# Substitutions in a minibinder against ribose 5-phosphate isomerase B

The target is ribose 5-phosphate isomerase B from Acidobacteriota.

Target sequence: MALEPGTTLSVPPDALITPAAHDRARERGIEIRRSPHPSREAIALGADHAGFALKERLKAWLIELGYEVRDFGTFDERPVDYPDIAYRVARAVSRGEIARGILLDGAGIGSCIVANKLPGVRAALCYDRATARNSREHNDANVLTLGARSLDEATAREIVLVWLTHHLTEERHRRRVEKIRDIERRHLKDVE

Starting binder sequence: MFKLPKGFNPIKDFKKLFGENITEEQLEFYKEKFGENAEEYIKNPDTPEGRAFAVLLAEYLSR

Predicted starting complex, target first:
């Protein structure tokens, strides 16, 4: 991908831009702009067969709230492998295409493990209001995972509402999230 | 404990709940209970996050 001088490169609001990347863009006449609020309207959604029914009910409800939902499957109750679904959602979040994702499987654990393999993803399994709030206010989680066999719809809705309406609150939490990012960056050098 | 009017729809009716008369004490309570962004949601309720907040608040007020 070649960028011409005078080109504006749009990045997500929380994209990591190193000083070297800023210098390279300046040298090439490329303007970097952070896109406003890409996460406001879009949610990546996925579930395996155990989470399918709850996913469909949450999808309809999220649309009623006004979210744009990109549904990565599954699309019926036939068995599928949760890592395939979790990967598709996590990839969209990792690439900055969609700011936040929600994954459902039987226990929520496997999807959380998978999503956390992708750079830029901070996935959290939440099972109540308190864990949902903490995952946002302390950990800046961008992927929520839910255990469909452990949650009724009302509890799942409450978790999602809290998760969608809370944000990183304090500098000390921000510093710790930066340490998570630093750990991740140190391990990405094997692919560069 | 405050009860919501009969037929209240939090997605549709949220603005009716607060109007322009929210006190600073009420605002600090909602920020503590529902997070620092409560003020933004009260001021800008016609967003997906604002509607999500309205549902949370309505459920809290109905208990």
């Amino acid at each position: 991908m070649a960028l011409e001088p005078g080109t504006t490169l749009s990045v997500p609001p929380d994209a990591l831009i190193t000083p070297a990347a800023h210098d390279r863009a300046r040298e090439r006449g490329i303007e970097i702009r952070r896109s406003p609020h890409p996460s406001r309207e879009a949610i990546a959604l996925g579930a395996d067969h155990a989470g399918f029914a709850l996913k469909e009910r949450l999808k309809a409800w999220l649309i009623e709230l006004g979210y744009e939902v990109r549904d990565f499957g599954t699309f019926d109750e036939r068995p599928v492998d949760y890592p395939d679904i979790a990967y598709r959602v996590a990839r969209a979040v990792s690439r900055g295409e969609i700011a936040r994702g929600i994954l459902l499987d039987g226990a929520g654990i496997g999807s959380c493990i998978v999503a956390n393999k992708l750079p830029g993803v901070r996935a959290a399994l939440c099972y109540d209001r308190a864990t949902a709030r903490n995952s946002r206010e302390h950990n800046d989680a961008n992927v929520l995972t839910l255990g469909a066999r452990s949650l009724d719809e009302a509890t799942a809705r409450e978790i999602v509402l809290v998760w969608l309406t809370h944000h990183l609150t304090e500098e000390r939490h921000r510093r710790r999230v930066e340490k998570i990012r630093d750990i991740e960056r140190r391990h990405l050098k094997d692919v560069e | 404990m405050f009860k919501l009017p009969k037929g209240f729809n939090p997605i549709k009716d949220f603005k009716k709940l607060f109007g322009e008369n929210i006190t600073e004490e009420q605002l600090e309570f909602y920020k503590e209970k529902f997070g620092e962004n409560a003020e933004e949601y009260i001021k800008n309720p016609d967003t997906p996050e604002g509607r999500a907040f309205a549902v949370l608040l309505a459920e809290y007020l109905s208990r």

All structures and outcomes described here are computed predictions, and none has been checked by experiment.

## Round 1: Arg51Lys, Ala52Leu and Glu59Leu

With Arg51Lys, Ala52Leu and Glu59Leu in the starting binder, the predicted interaction with the target suffers greatly. All three sit in helix 4. Originally, Arg51 rests against target Leu65 and hydrogen-bonds to its backbone, Ala52 grazes target Leu65, Tyr67, Leu161 and Thr165, and Glu59 makes no lasting contact. The variant cannot be placed reliably on the target, and no single substitution can be blamed. The starting design remains the current lead.

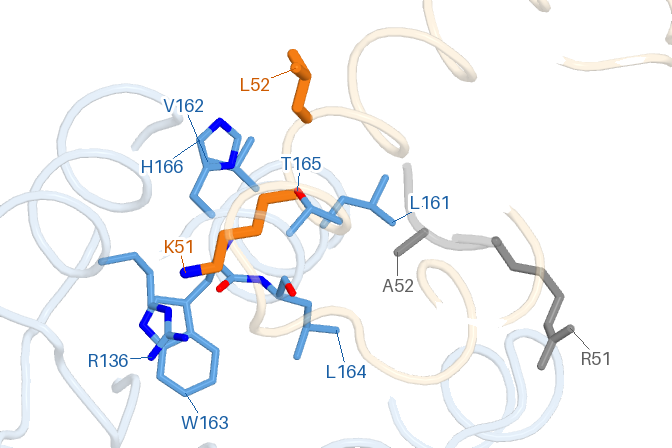
Arg51Lys and Ala52Leu, laid onto the earlier pose near target Leu161, Val162 and Thr165, with old side chains gray, new ones orange and target residues blue. Dashes in these pictures mark polar contacts in a single prediction; the text follows the consensus of the predictions, so the two can differ.

## Round 2: Ala52Ile

When Ala52Ile is introduced into the current lead, predicted binding is severely weakened. Alanine's methyl group lightly brushes a largely nonpolar patch of the target, whereas isoleucine yields no dependable binding arrangement. The patch might seem to invite a larger hydrophobic group, but there is probably too little room for one.

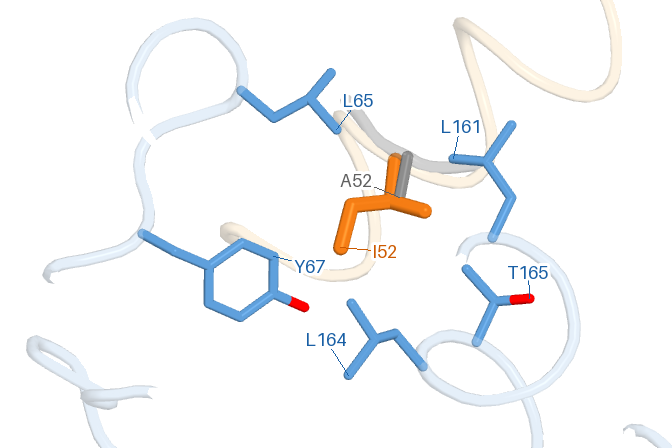
Ala52Ile with target Leu65, Tyr67, Leu161 and Thr165.

## Round 3: Leu56Val

The Leu56Val variant is predicted to bind the target far more loosely. Leu56, in helix 4, lies against target Leu161 and Val162, and with valine the binder's position becomes uncertain. Valine is also hydrophobic, but it is shorter and less suited to a helix, so reach and helical shape may both matter here.

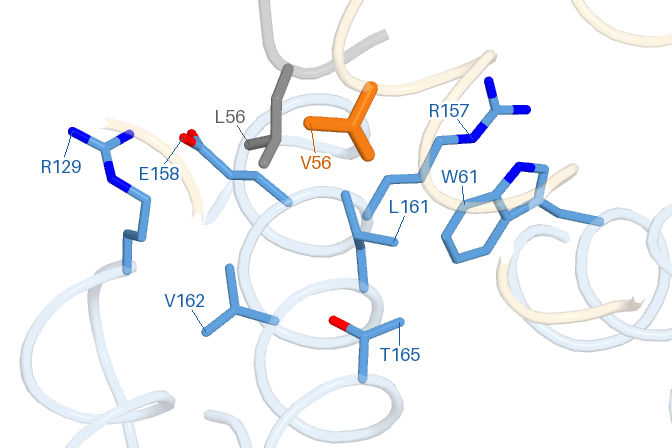
Leu56Val with target Leu161 and Val162.

## Round 4: Leu56Pro

Were the binder to take on Leu56Pro, the expected result would be a large loss of binding. No credible complex emerges. Proline lacks leucine's reach toward target Leu161 and Val162, and it has no backbone amide hydrogen to donate within a helix. As with valine, poorer packing and a disturbed helix 4 are plausible causes.

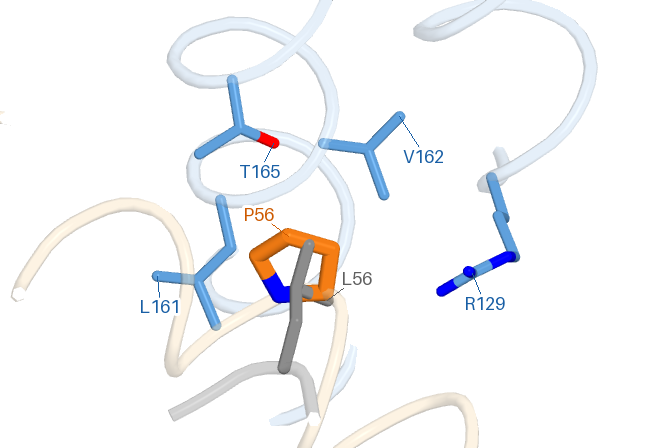
Leu56Pro laid onto the earlier pose, near target Leu161 and Val162.

## Round 5: Arg51Gln

Applied to the current lead, Arg51Gln strongly disfavors predicted binding. Arginine can lay its long stem against target Leu65 while its guanidinium group reaches that residue's backbone. Glutamine can donate hydrogen bonds too, yet the variant finds no well-defined placement, perhaps because the side chain is shorter and uncharged.

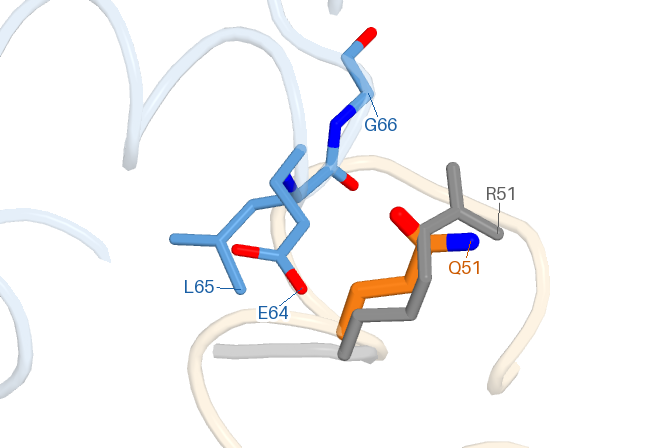
Arg51Gln laid onto the earlier pose, near target Glu64, Leu65 and Gly66.

## Round 6: Glu49Asp

The predicted interaction between the target and the Glu49Asp variant benefits. Glu49, in helix 4, forms a salt bridge with target Arg100 and touches target Arg40 and Tyr67. Asp49 pairs with both arginines and hydrogen-bonds to Tyr67 through its side chain and backbone. The shorter side chain appears to position the same negative charge better.

Elsewhere, the backbone of binder Pro48 gains a hydrogen bond to target Tyr67, and binder Asn37 trades its bond to target His167 for one to the Thr165 backbone. Binder Glu32 loses its backbone bond to target Arg133. This variant becomes the current lead.

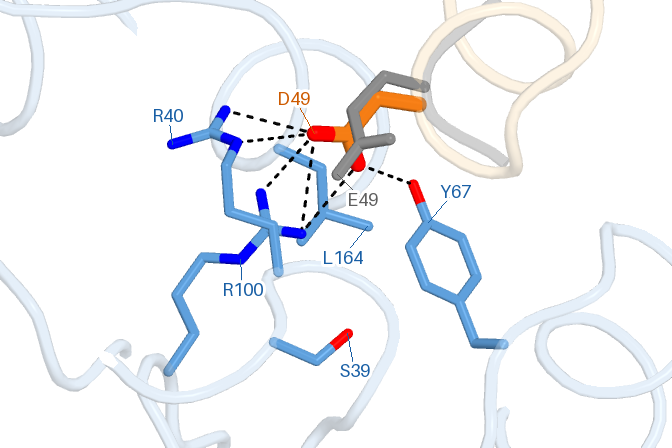
Glu49Asp with target Arg40, Tyr67 and Arg100.

## Round 7: Asn37His, Tyr41Asn and Pro48Leu

When Asn37His, Tyr41Asn and Pro48Leu are introduced together, modelled binding is greatly weakened. In the current lead's helix 3, Asn37 bonds to the backbone of target Thr165 and meets His166 and His167, while Tyr41 leans on Thr165. Pro48, in helix 4, sits against target Glu41, Gly66 and Tyr67. The variant has no trustworthy pose, so the effects cannot be separated.

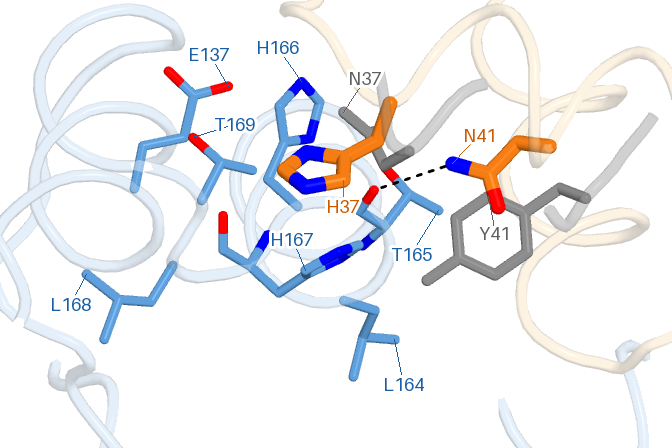
Asn37His and Tyr41Asn with target Thr165, His166 and His167.

## Round 8: Ala52Leu

Carrying Ala52Leu alone, the binder is expected to hold the target much more loosely than the current lead does. Alanine's slight contacts with target Leu65, Tyr67, Leu161 and Thr165 give way to an unresolved complex. Leucine suits helices well, so its resemblance to isoleucine in outcome points to bulk as the likely problem.

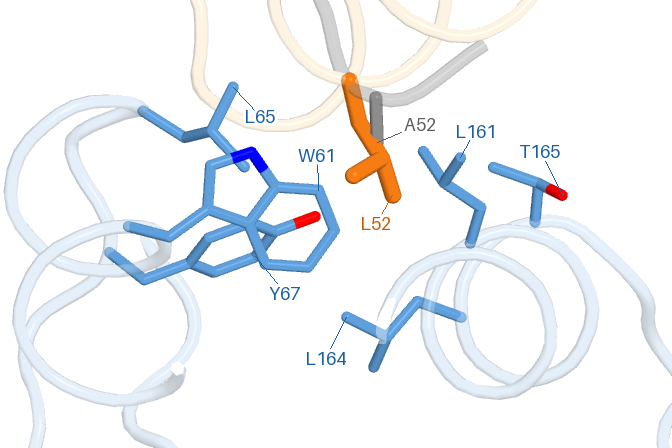
Ala52Leu with target Leu65, Tyr67, Leu161 and Thr165.

## Round 9: Phe34Tyr, Ala52Met and Glu59Ser

Were the binder to adopt Phe34Tyr, Ala52Met and Glu59Ser, a large loss of binding would be predicted. In the current lead, the backbone of Phe34, in helix 2, hydrogen-bonds to target His166, and Glu59 only skims target Leu161. The variant cannot be docked with confidence. Methionine may crowd position 52 despite its flexibility, although the other substitutions could also contribute.

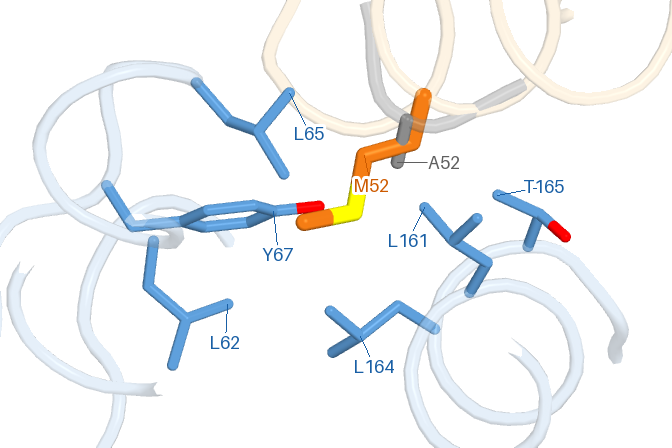
Ala52Met laid onto the earlier pose, near target Leu65, Tyr67 and Leu161.

## Round 10: Ile11Met, Phe34Leu and Pro48Lys

Applied together, Ile11Met, Phe34Leu and Pro48Lys heavily disfavor computed binding. Met11, in helix 1, keeps isoleucine's contacts with target Glu64 and Leu65, and Leu34 keeps the backbone bond to target His166. Lys48 still meets target Gly66 and Tyr67, but no longer Glu41.

Nearby, binder Asp49 loses its salt bridge to target Arg40 and its backbone bond to Tyr67, and binder Arg51 loses its bond to target Leu65. Replacing the rigid proline may unsettle this part of helix 4, though that substitution is not tested alone.

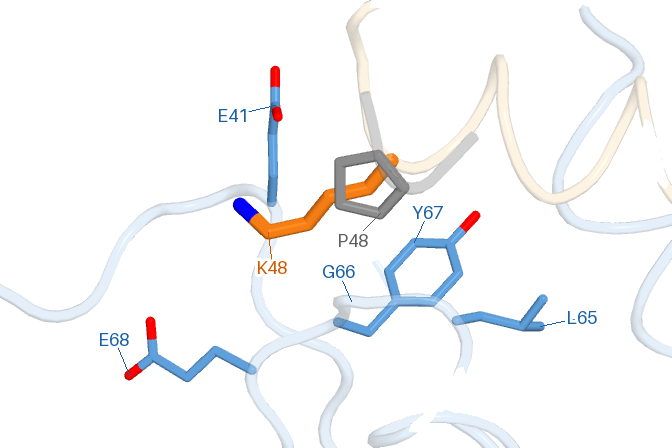
Pro48Lys with target Glu41, Gly66 and Tyr67.

## Round 11: Phe34Lys

The modelled interaction between the target and the Phe34Lys variant suffers. The backbone hydrogen bond from position 34 to target His166 disappears, and the lysine comes close to target Arg129. Repulsion between these positive charges probably contributes, and a restored bond from binder Asn37 to target His167 does not compensate.

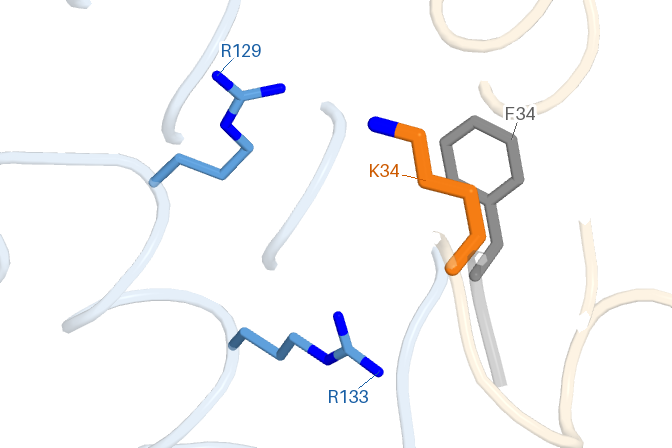
Phe34Lys with target Arg129 and Arg133.

## Round 12: Asn37Gly, Tyr41Thr and Glu59Thr

When Asn37Gly, Tyr41Thr and Glu59Thr are introduced into the current lead, predicted binding improves. Gly37 gives up asparagine's contacts, but its backbone hydrogen-bonds to target Glu137 and to the backbone of His167. Thr41 touches target Thr165, as tyrosine did, and adds a bond to its backbone. Thr59 makes no persistent contact.

Binder Ala38 and Glu40 now meet target His166 and His167, respectively, which suggests that smaller side chains let helix 3 settle closer. The credit belongs to the set, and all three substitutions pass into the current lead.

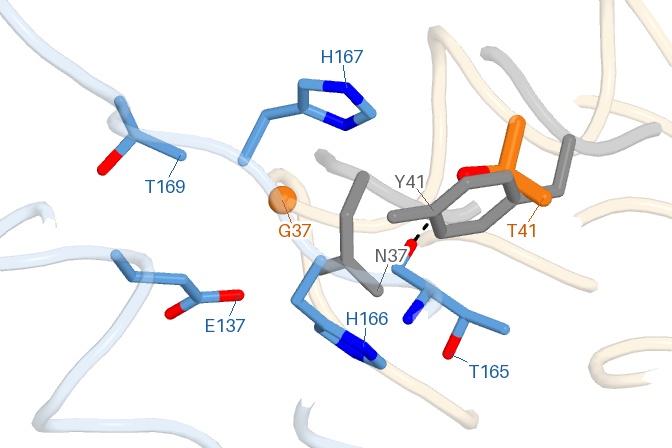
Asn37Gly and Tyr41Thr, with the old binder laid onto the new pose, near target Glu137, Thr165 and His167.

## Round 13: Asp49Tyr

With Asp49Tyr, the binder is predicted to bind the target more loosely. Aspartate's bonds to target Arg40, Arg100 and Tyr67 are lost and the pose shifts, leaving Tyr49 against target His37 and Thr165, with a bond to the latter's backbone. Binder Phe34 and Gly37 lose their backbone bonds, while binder Glu36 picks up target His22 and Arg34. The small carboxylate seems to anchor the binder in a way that a neutral ring cannot.

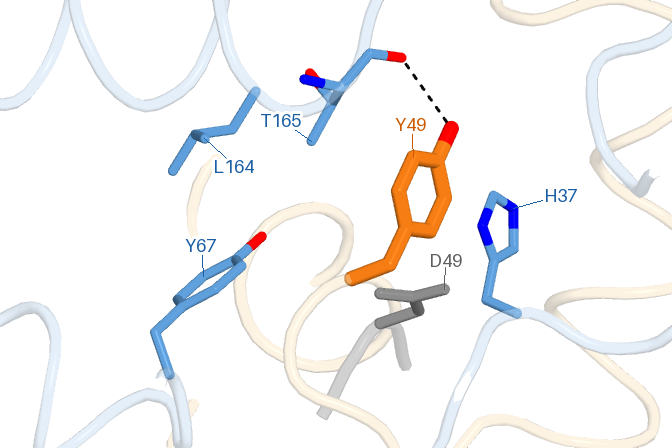
Asp49Tyr, with the old binder laid onto the new pose, near target His37, Tyr67 and Thr165.

## Round 14: Ala38Leu, Glu40Gln and Val55Ala

Were the current lead to take on Ala38Leu, Glu40Gln and Val55Ala, the computed result would be a steep loss of binding. In helix 3, Leu38 keeps the contact with target His166 and adds Thr165, while Gln40 still touches target His167. In helix 4, Ala55 still meets target Leu161, albeit with less nonpolar surface to offer than valine. With these contacts preserved, the cause of the decline is unclear.

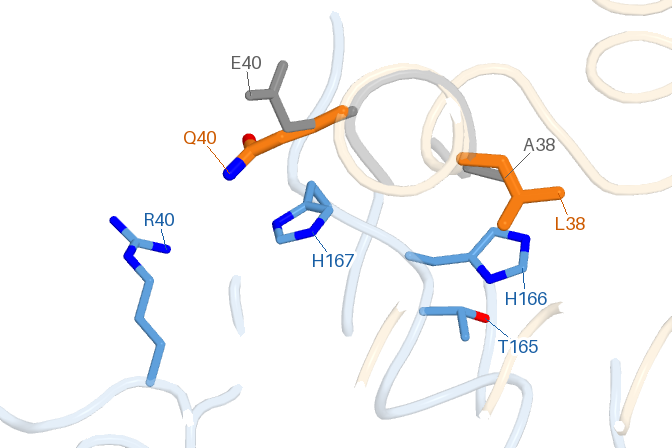
Ala38Leu and Glu40Gln with target Thr165, His166 and His167.

## Round 15: Arg51Leu

Applied to the current lead, Arg51Leu sharply disfavors predicted binding, and no reliable complex is found. Leucine could offer nonpolar contact to target Leu65, but its side chain cannot hydrogen-bond to that residue's backbone. Taken with the glutamine variant and the lysine-containing combination, this suggests that the site needs arginine's particular length and bonding geometry.

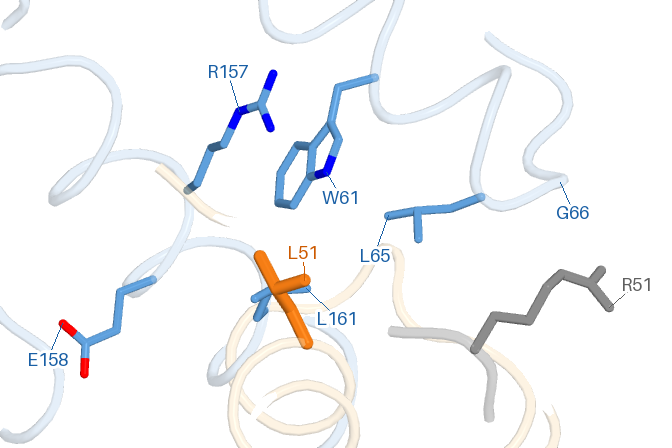
Arg51Leu laid onto the earlier pose, near target Trp61, Leu65 and Gly66.

## Round 16: Phe53Leu

The computed interaction between the target and the Phe53Leu variant benefits. Both side chains at this helix 4 position rest against target Thr165, and the one new contact is between binder Tyr60 and target Arg129. The smaller leucine may let the helix seat more comfortably, although the contacts explain little. This variant becomes the current lead.

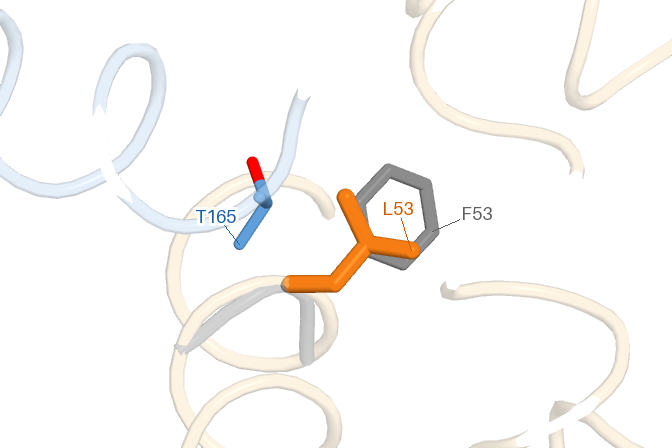
Phe53Leu with target Thr165.

## Round 17: Ile11Asn, Gly37His and Leu53Ile

When Ile11Asn, Gly37His and Leu53Ile are introduced, expected binding is greatly weakened. Asn11 exchanges nonpolar contact with target Leu65 for a bond to the Glu64 backbone, and Ile53 still touches target Thr165. His37 meets target Thr165, His166 and His167 but forfeits glycine's backbone bonds. Binder Ala38 and Glu40 lose their contacts, and binder Thr41 its hydrogen bond. Histidine may push helix 3 away, though its effect is not isolated.

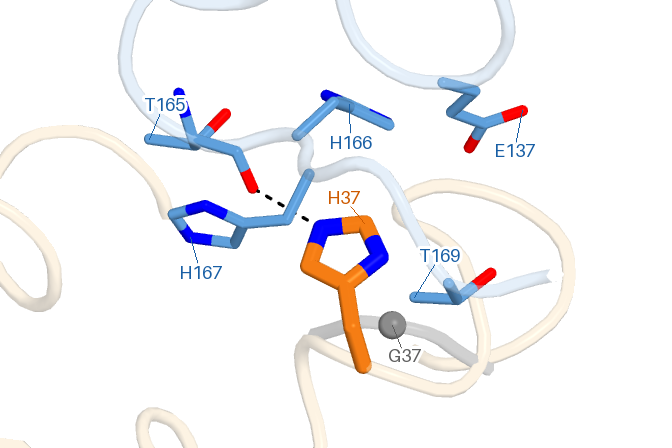
Gly37His, with the old binder laid onto the new pose, near target Glu137, His166 and His167.

## Round 18: Ala38Pro, Thr41Phe and Leu53Thr

The variant combining Ala38Pro, Thr41Phe and Leu53Thr is predicted to bind far more loosely than the current lead. Pro38 moves from target His166 to Thr165 and His167. Phe41 loses threonine's hold on target Thr165 and merely brushes target Arg40, while Thr53 scarcely reaches Thr165. Binder Gly37's backbone bonds and binder Glu40's contact also vanish. Together, the substitutions appear to dislodge helix 3.

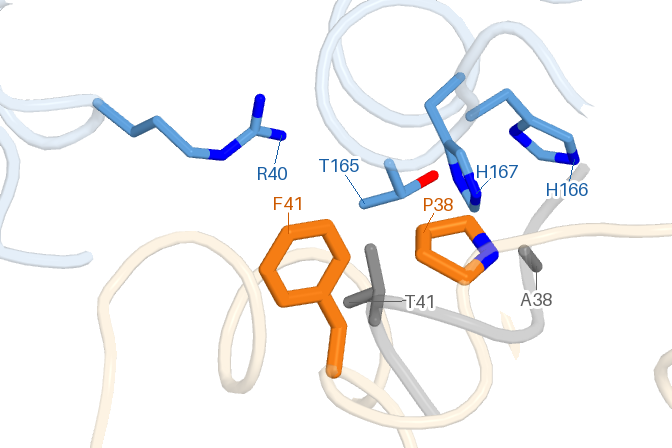
Ala38Pro and Thr41Phe with target Arg40, Thr165, His166 and His167.

## Final design and target preferences

The best design is the round 16 variant, which carries Asn37Gly, Tyr41Thr, Glu49Asp, Phe53Leu and Glu59Thr. It is predicted to bind far better than the starting design, with a confidently modelled interface.

Final binder sequence: MFKLPKGFNPIKDFKKLFGENITEEQLEFYKEKFGEGAEETIKNPDTPDGRALAVLLATYLSR

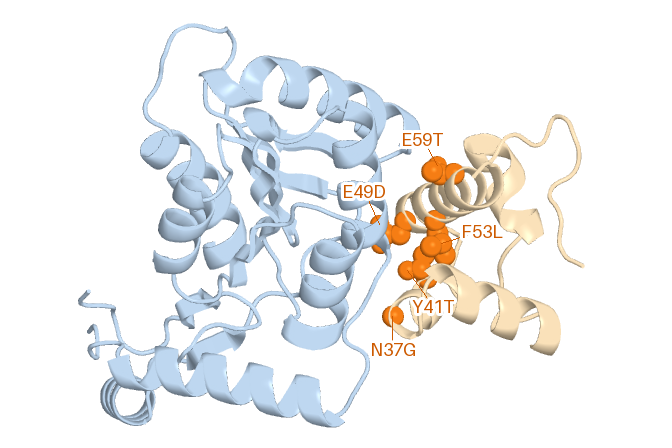
The final complex, with the target pale blue, the binder pale orange and side chains that differ from the start as orange spheres.

Along binder helix 4, the predictions favor aspartate at 49 for target Arg40, Arg100 and Tyr67, and arginine at 51 for target Leu65. They prefer alanine at 52, leucine at 53 against target Thr165, and leucine at 56 against target Leu161 and Val162. In helix 3, they favor glycine at 37 together with threonine at 41, which bond to the target's backbone at His167 and Thr165, respectively. Binder Ile11, Ala38, Glu40, Pro48 and Val55 supply further contacts, but are varied only in combinations.

The predictions argue against bulk at 52, valine or proline at 56, replacing Arg51, tyrosine at 49, and a positive charge at 34 near target Arg129. More tentatively, they discourage large side chains at 37 and 41, where a close backbone approach appears to serve this target better.